# Antibody variants against a Streptomyces DUF1398 domain-containing protein

Target sequence: MRQAGVTRCRMAVPANAFLYLTEHGDVVVQGEPLVTGFALAPQFDEAALIAALRADQAGETTFPEFVRGCWDAGIVWYDVDTAARTCTYYGAGGDSYTENYPTVTLP

Starting Fv, with VH and VL each numbered sequentially: VH: EVQLVQSGAEVKKPGESLKISCKGSGYTFTDFRIGWVRQMPGKGLEWMGIIILEYDLIRYSPSFQGQVTISADKSITTAYLQWSSLKASDTAMYYCARESDPGSEVPSLLWGQGTLVTVSS VL: DIVMTQTPLSSPVTLGQPASISCRSSQSLLNYLGFILLSWLQQRPGQPPRLLIYEVSNRASGVPDRFSGSGAGTDFTLKISRVEAEDVGVYYCMQSSNGSHTFGGGTKVEIK

Computed backbone of the complex, before any changes:
Amino acid sequence: MRQAGVTRCRMAVPANAFLYLTEHGDVVVQGEPLVTGFALAPQFDEAALIAALRADQAGETTFPEFVRGCWDAGIVWYDVDTAARTCTYYGAGGDSYTENYPTVTLP
Amino acid sequence: EVQLVQSGAEVKKPGESLKISCKGSGYTFTDFRIGWVRQMPGKGLEWMGIIILEYDLIRYSPSFQGQVTISADKSITTAYLQWSSLKASDTAMYYCARESDPGSEVPSLLWGQGTLVTVSS
Amino acid sequence: DIVMTQTPLSSPVTLGQPASISCRSSQSLLNYLGFILLSWLQQRPGQPPRLLIYEVSNRASGVPDRFSGSGAGTDFTLKISRVEAEDVGVYYCMQSSNGSHTFGGGTKVEIK
């Protein structure tokens, strides 16, 4: 990600697809889709999202389990901004949640 | 300077308890994770478990679940690895390793000097 | 747990010649941020391990450019373009996906 000049990526939750935005065009990395065809996202649930994030950050879930947790919390896609060091999670209805991922400052 | 300093070598008998330490200095202790790694004589590296200090969460490798206790004291920036009853098979070098959280701007993995534990009659 | 299979177990190399070490993971090492959390470690005789390569291909600070990492899918490679005497030791791949860690079995690099 860093070495390709990537500053942002987007994870499309139901499609289980990362879109990396590079200087030379977009790159897609897709796993097994959560949803094929038509499905309505659950209602956005920030508390459920935070619980899924903390469980995954603690190593309690695999990435597929995290993706399911995001969908169950009503998340349709999320953006990783490596310049701002943020992750923003979006619901279908315009709700969102943003948190910073850790910045390490060495002496 | 940033460093991890582990407690000194231990010579123990089977059945004894032991608690070894890993003191972090020169950085904000709770911004990082502390992992423990075993290396048996002449063998490779084995991950034992990790403490995620930001969330006070501990995760063990399945092979070490119930065999050791990982803990920390944030007030003195020290992580611990503890046995309630040592076995001869616990003879090994034990390393602590400080690692940055995923997605850190400058990913790092810093190792302590190791603590040799010898368990024999 | 994610199994890391490392080959060869031993790599005797003539000084100045290349060495290549392979590592295969039993599943994807992608995390929720889109990073591939595959690292390479070097352990010189009698020393603690040190980080050589993080996130597949990025050299850690102070690591010479003769070390390079690459990977596709679940297959990863560490290359040493010209082995020097100081490169003797055991090399490990390590995954740190989902907060858990596993190591490859190690590859001993030695001068023949």
């Amino acid at each position: 990600m860093r070495q390709a000049g990537v500053t942002r990526c987007r994870m499309a939750v139901p499609a289980n697809a990362f879109l990396y935005l590079t200087e030379h065009g977009d790159v897609v990395v897709q796993g097994e889709p959560l949803v094929t065809g038509f499905a309505l996202a659950p209602q956005f649930d920030e508390a459920a999202l935070i619980a899924a994030l903390r469980a995954d950050q603690a190593g309690e879930t695999t990435f597929p389990e995290f993706v399911r947790g995001c969908w169950d919390a009503g998340i349709v896609w999320y953006d990783v901004d490596t310049a701002a060091r943020t992750c923003t999670y979006y619901g279908a209805g315009g709700d969102s949640y943003t948190e910073n991922y850790p910045t390490v400052t060495l002496p | 300077e940033v460093q991890l300093v582990q407690s000194g070598a231990e010579v123990k008998k089977p059945g004894e308890s032991l608690k070894i330490s890993c003191k972090g200095s020169g950085y904000t202790f709770t911004d990082f994770r502390i992992g423990w790694v075993r290396q048996m004589p002449g063998k490779g590296l084995e991950w034992m478990g990790i403490i995620i200090l930001e969330y006070d969460l501990i995760r063990y490798s399945p092979s070490f679940q119930g065999q050791v206790t990982i803990s920390a004291d944030k007030s003195i920036t020290t992580a611990y690895l503890q046995w309630s009853s040592l076995k001869a098979s616990d003879t090994a070098m034990y390393y602590c390793a400080r690692e940055s959280d995923p997605g850190s701007e400058v990913p790092s993995l810093l190792w302590g000097q190791g603590t040799l534990v010898t368990v024999s009659s | 747990d994610i199994v890391m299979t490392q080959t060869p177990l031993s790599s005797p190399v003539t000084l100045g010649q290349p060495a290549s070490i392979s590592c295969r993971s039993s599943q994807s090492l992608l995390n929720y941020l889109g990073f591939i959390l595959l690292s390479w470690l070097q352990q010189r005789p009698g020393q603690p391990p040190r980080l050589l390569i993080y996130e597949v291909s990025n050299r850690a600070s102070g690591v010479p450019d003769r070390f390079s990492g690459s990977g596709a899918g679940t297959d990863f490679t560490l290359k040493i373009s010209r082995v020097e005497a100081e490169d003797v030791g055991v090399y490990y791949c390590m995954q740190s996906s989902n907060g858990s860690h596993t190591f490859g079995g190690g590859t001993k690099v030695e001068i023949k």

All structures, gains, losses and neutral effects described here are computational estimates, not measurements.

## The light-chain loops and CDR-H3

The first swap is VL F35→L, and predicted affinity for the target improves greatly. In CDR-L1, the phenylalanine lies against target R2, whereas the leucine lies against target M1. A smaller aliphatic side chain plausibly fits well beside the flexible, nonpolar methionine. This variant becomes the reference, the design on which further swaps are made and judged.

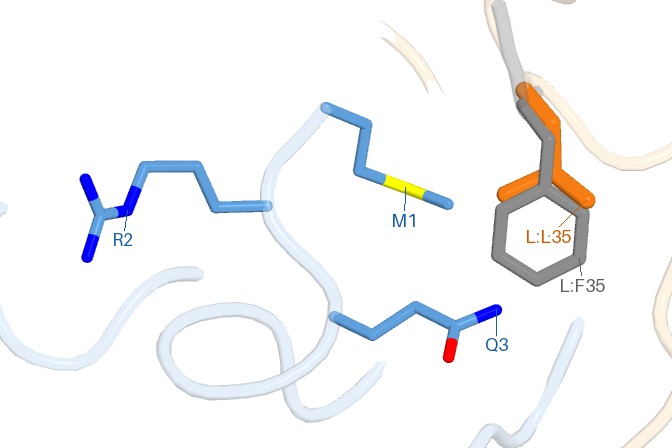
VL F35→L beside target M1, R2 and Q3, with the old side chain gray, the new one orange and target residues blue. Only one of the repeated predictions is pictured each time, with dashes for its possible hydrogen bonds; a bond that most other predictions lack is treated as absent in the text.

The VL G34→F variant is predicted to bind far worse. The glycine's backbone hydrogen bond to target Y20 gives way to ring packing against target M1, C9, M11, F18, Y78 and V80, and further contacts appear elsewhere. Glycine permits backbone shapes that other residues resist, so the extra packing may come at the cost of a strained loop. The reference keeps glycine.

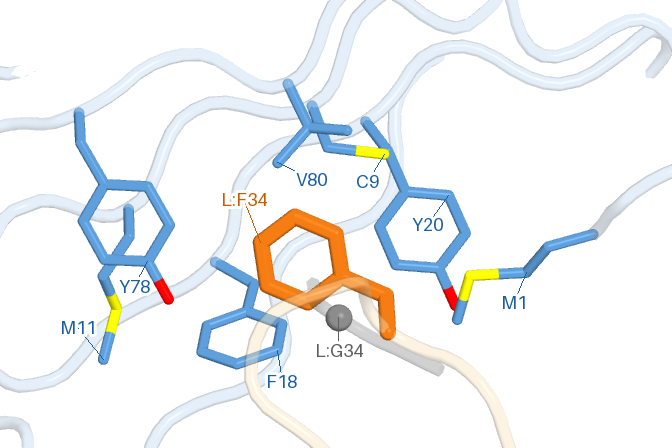
VL G34→F with target M1, C9, M11, F18, Y20, Y78 and V80.

In the model, VL S100→R leaves the binder about as sticky toward the target as before. The CDR-L3 serine has no stable partner, and arginine only grazes target G59. VL N98 gains a hydrogen bond to the backbone of target T61 while VH I52 loses its packing on target A58, changes that may offset each other. The swap is not kept.

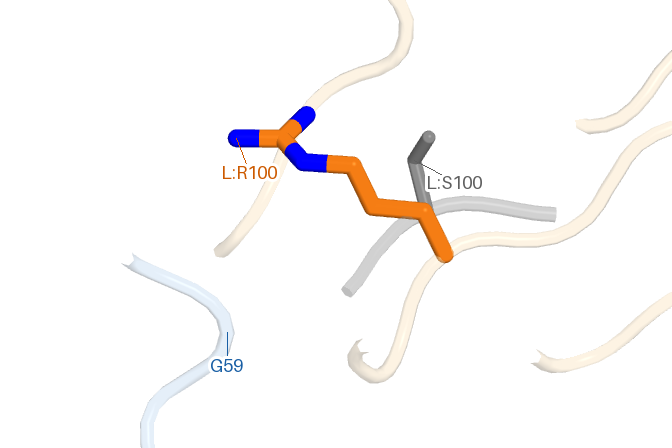
VL S100→R near target G59.

Following VH S104→M, the binder is expected to hold the target about as tightly as the reference does. This CDR-H3 serine brushes target R85 and P102. Methionine packs against target P102 and L106, and its backbone hydrogen-bonds to target R2. The cost of ordering a long, flexible side chain may cancel the benefit. Serine stays.

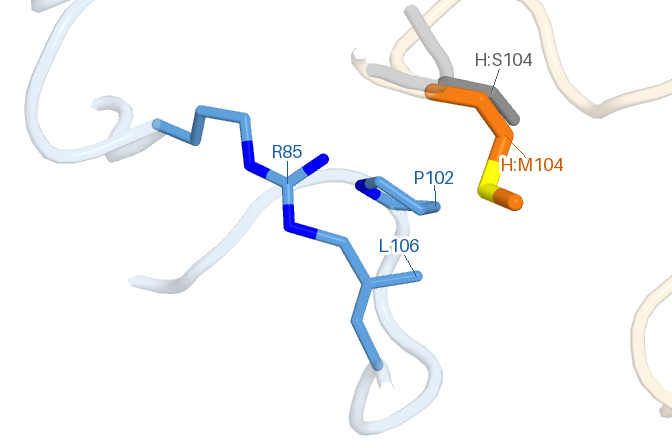
VH S104→M with target R85, P102 and L106.

## Along CDR-L1

With VL L35→R, computed affinity falls sharply. Leucine rests against target M1, but the arginine variant cannot be placed reliably, so its contacts are unknown. A positive charge may be unwelcome beside a methionine and close to target R2. Leucine, predicted to outperform both phenylalanine and arginine, is retained.

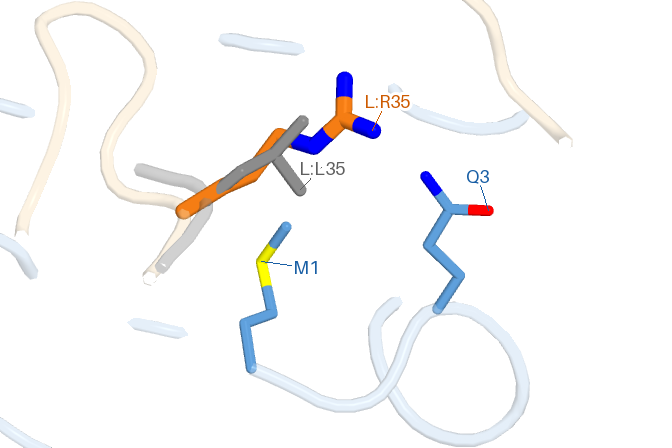
VL L35→R, with the variant laid onto the reference's pose, beside target M1 and Q3.

Next is VL Y32→I, and predicted affinity worsens greatly. The tyrosine nestles among target L53, Q57, F63 and F66, hydrogen-bonds to that glutamine, and bonds through its backbone to target Y78. The isoleucine variant has no trustworthy bound arrangement. A short, branched side chain probably cannot replace the ring's reach and polar tip, and the reference is unchanged.

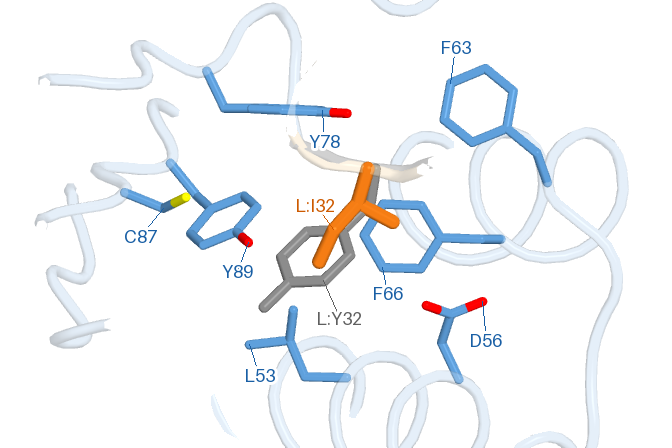
VL Y32→I with target L53, D56, F63, F66, Y78, C87 and Y89.

The VL N31→L variant binds far worse in the prediction. Asparagine only skims target F18 and F63, and with leucine the binder's placement is uncertain. Such light contacts do not explain so large a loss; one possibility is that the polar amide helps shape CDR-L1. Asparagine remains.

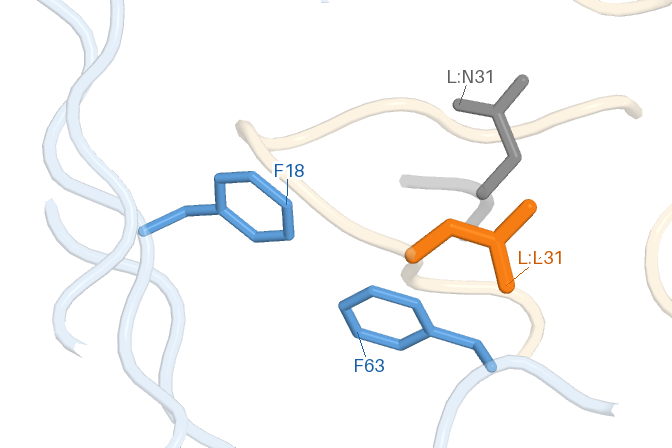
VL N31→L, with the variant laid onto the reference's pose, beside target F18 and F63.

## Along CDR-H2

VH L57→A makes the modelled binder stickier toward the target. Leucine presses against target A58, which alanine hardly reaches. Meanwhile VH Y55 gains a hydrogen bond to target Q57, VH R59 packs against target G59, and VL Y54 meets target R2. Removing bulk may let neighboring residues settle against the end of this target helix. The variant becomes the reference.

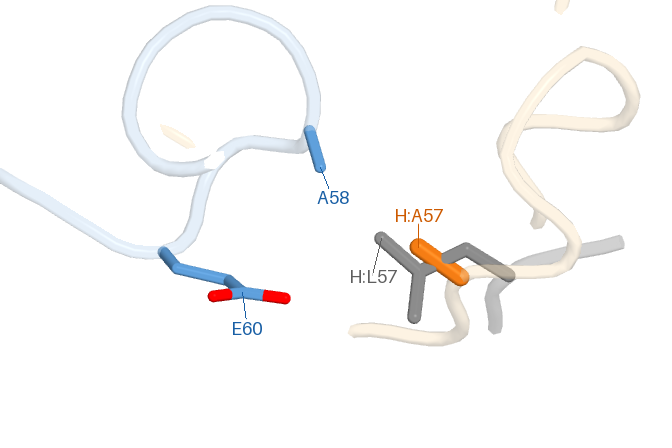
VH L57→A with target A58 and E60.

After VH E54→Q, the binder is expected to bind about as tightly as the reference. Glutamate lightly touches target T103 and V104. Glutamine hydrogen-bonds to the backbone of target T103, and VH A57 now packs against target A58. A new hydrogen bond often just replaces one to water, which may explain the even result. The swap is set aside.

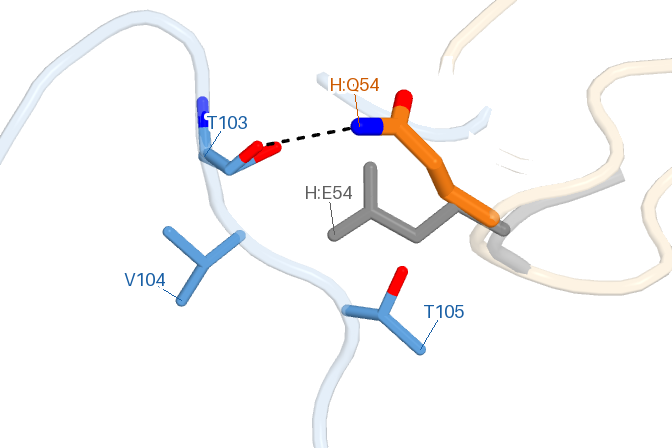
VH E54→Q with target T103, V104 and T105.

## CDR-H3, CDR-L1 and CDR-L2

When the binder takes VH E105→Y, its computed affinity falls. The CDR-H3 glutamate lies against target R85 and makes a backbone hydrogen bond to target R2, whereas tyrosine finds no lasting contact. VH S104, VH P107 and VL Y54 also lose their hold on target R2. An acidic side chain likely suits these arginines better than a neutral ring, and glutamate stays.

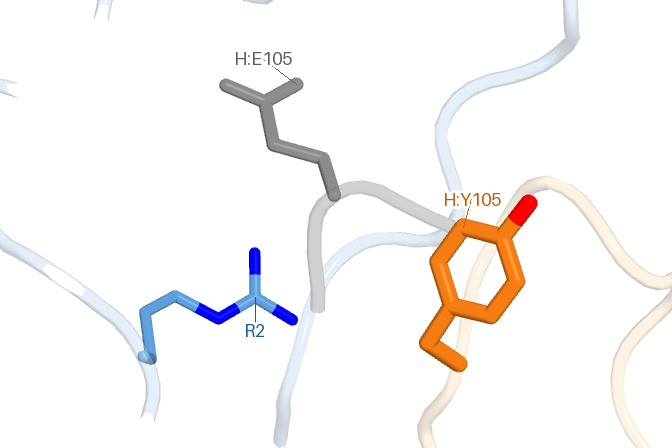
VH E105→Y near target R2, with the reference laid onto the variant's pose.

For VL L33→W, predicted affinity is much worse. The CDR-L1 leucine fits against target V80 and Y101, while the tryptophan variant yields no dependable placement. Both side chains are hydrophobic, so the likelier problem is the size and shape of the indole ring. The reference keeps leucine.

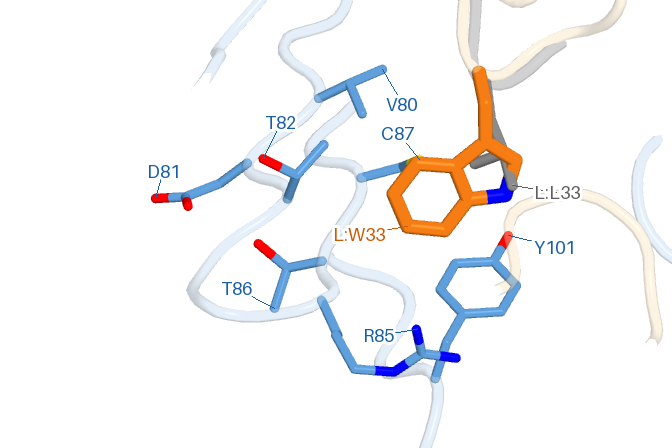
VL L33→W with target V80, D81, T82, R85, T86, C87 and Y101.

The VH D101→P variant is predicted to bind better. Aspartate packs against target P102, which proline only brushes, and VL S57 loses a hydrogen bond to target Q3. The contacts therefore do not explain the gain. Proline may steady CDR-H3 in a useful shape, or spare the cost of stripping water from a charge. This variant becomes the reference.

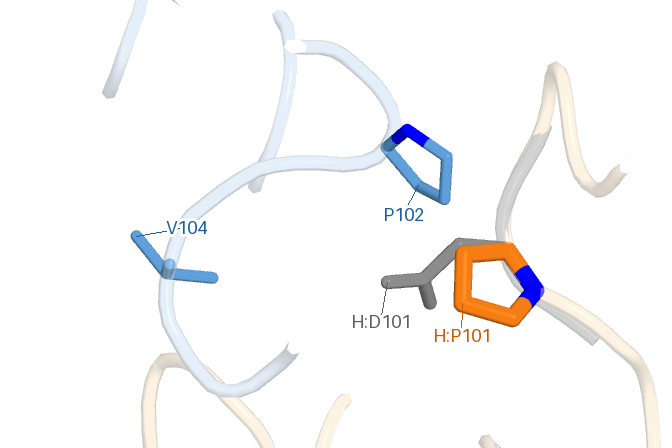
VH D101→P with target P102 and V104.

As modelled, VL N58→Y makes the binder neither appreciably more nor less sticky. Neither side chain at this CDR-L2 position keeps contact with the target, which suggests that it lies outside the working interface. The swap is not carried forward.

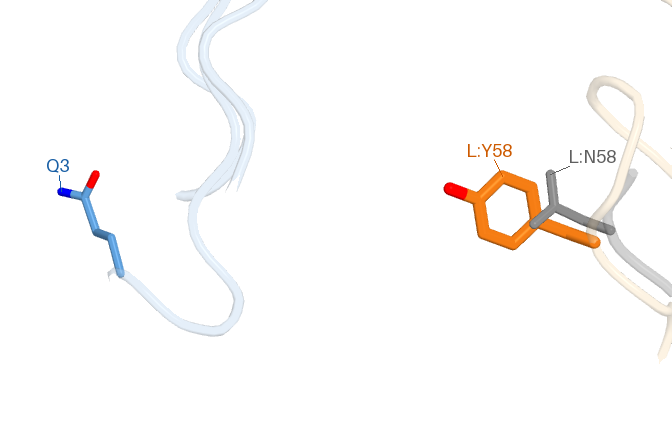
VL N58→Y with target Q3.

Following VH G103→P, the binder is expected to bind far less tightly. Glycine's backbone hydrogen bond to target R85 is replaced by packing against target Y101, and VH R59 no longer rests on target G59. Proline has no amide hydrogen and restricts backbone angles, either of which could disrupt this part of CDR-H3. Glycine is retained.

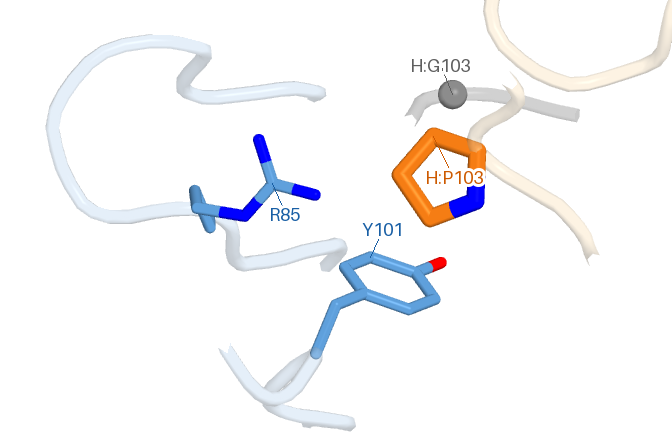
VH G103→P with target R85 and Y101.

With VL N31→M, computed affinity drops steeply. Where asparagine grazes target F18 and F63, methionine packs against target F18 and Y20, but VL L33 loses its packing on target V80. Leucine and methionine both fare badly here, supporting the inference that a small polar residue helps position the loop. The reference stands.

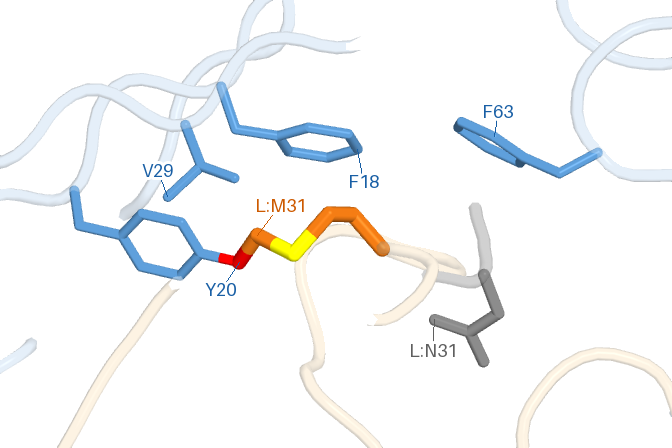
VL N31→M with target F18, Y20, V29 and F63.

For VH P102→Y, predicted affinity worsens. The binder's proline makes only glancing contact with the target's own P102. Tyrosine instead reaches target Q57, and VL Y32 loses its packing on that same residue. The two rings may compete, or CDR-H3 may miss proline's stiffness. Proline stays.

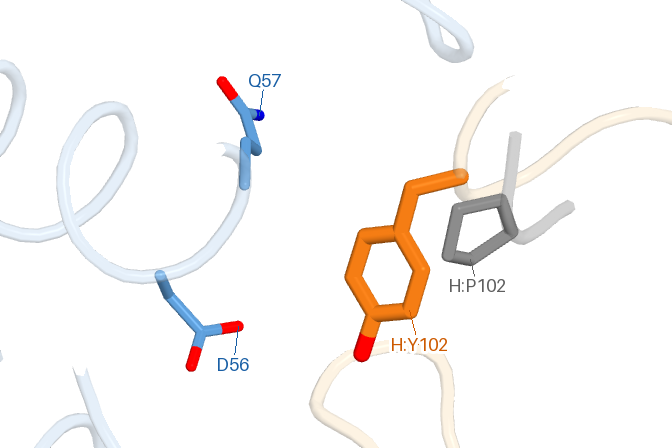
VH P102→Y with target D56 and Q57.

## The whole interface

The best design of the series carries VL F35→L + VH L57→A + VH D101→P. It is predicted to bind far better than the starting Fv, and its interface is modelled with confidence.

Final sequence: VH: EVQLVQSGAEVKKPGESLKISCKGSGYTFTDFRIGWVRQMPGKGLEWMGIIILEYDAIRYSPSFQGQVTISADKSITTAYLQWSSLKASDTAMYYCARESPPGSEVPSLLWGQGTLVTVSS VL: DIVMTQTPLSSPVTLGQPASISCRSSQSLLNYLGLILLSWLQQRPGQPPRLLIYEVSNRASGVPDRFSGSGAGTDFTLKISRVEAEDVGVYYCMQSSNGSHTFGGGTKVEIK

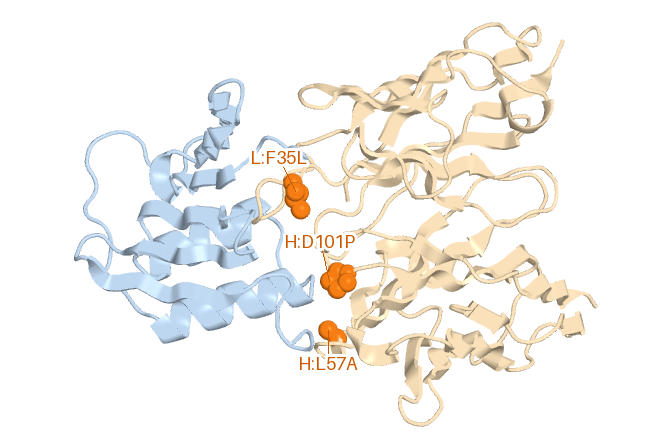
The final complex, with the target pale blue, the binder pale orange and side chains that differ from the start as orange spheres.

The predictions favor an interface anchored by CDR-L1. Tyrosine at VL 32 supplies a ring for target L53, F63 and F66 and a hydrogen bond to target Q57. Leucine at VL 33 suits target V80 and Y101, glycine at VL 34 offers its backbone to target Y20, and asparagine is preferred at VL 31. Leucine is the best residue tried at VL 35, although its contact with target M1 is not a firm feature of the final model.

In VH, the predictions favor a small side chain at 57, with I52, Y55 and R59 engaging the target's stretch from R54 to G59. CDR-H3 does best with prolines at VH 101 and 102, and with glycine at VH 103 and glutamate at VH 105 facing target R85. The swaps tried at VH 54, VH 104, VL 58 and VL 100 make little difference.

The models argue against large rings at VL 33, VL 34, VH 102 and VH 105, arginine at VL 35, hydrophobic replacements at VL 31, loss of the VL 32 tyrosine, and proline at VH 103. Added contacts alone are a poor guide for this target: the predictions favor keeping the tyrosine anchor and the backbone hydrogen bonds of the glycines, with modestly sized side chains around them.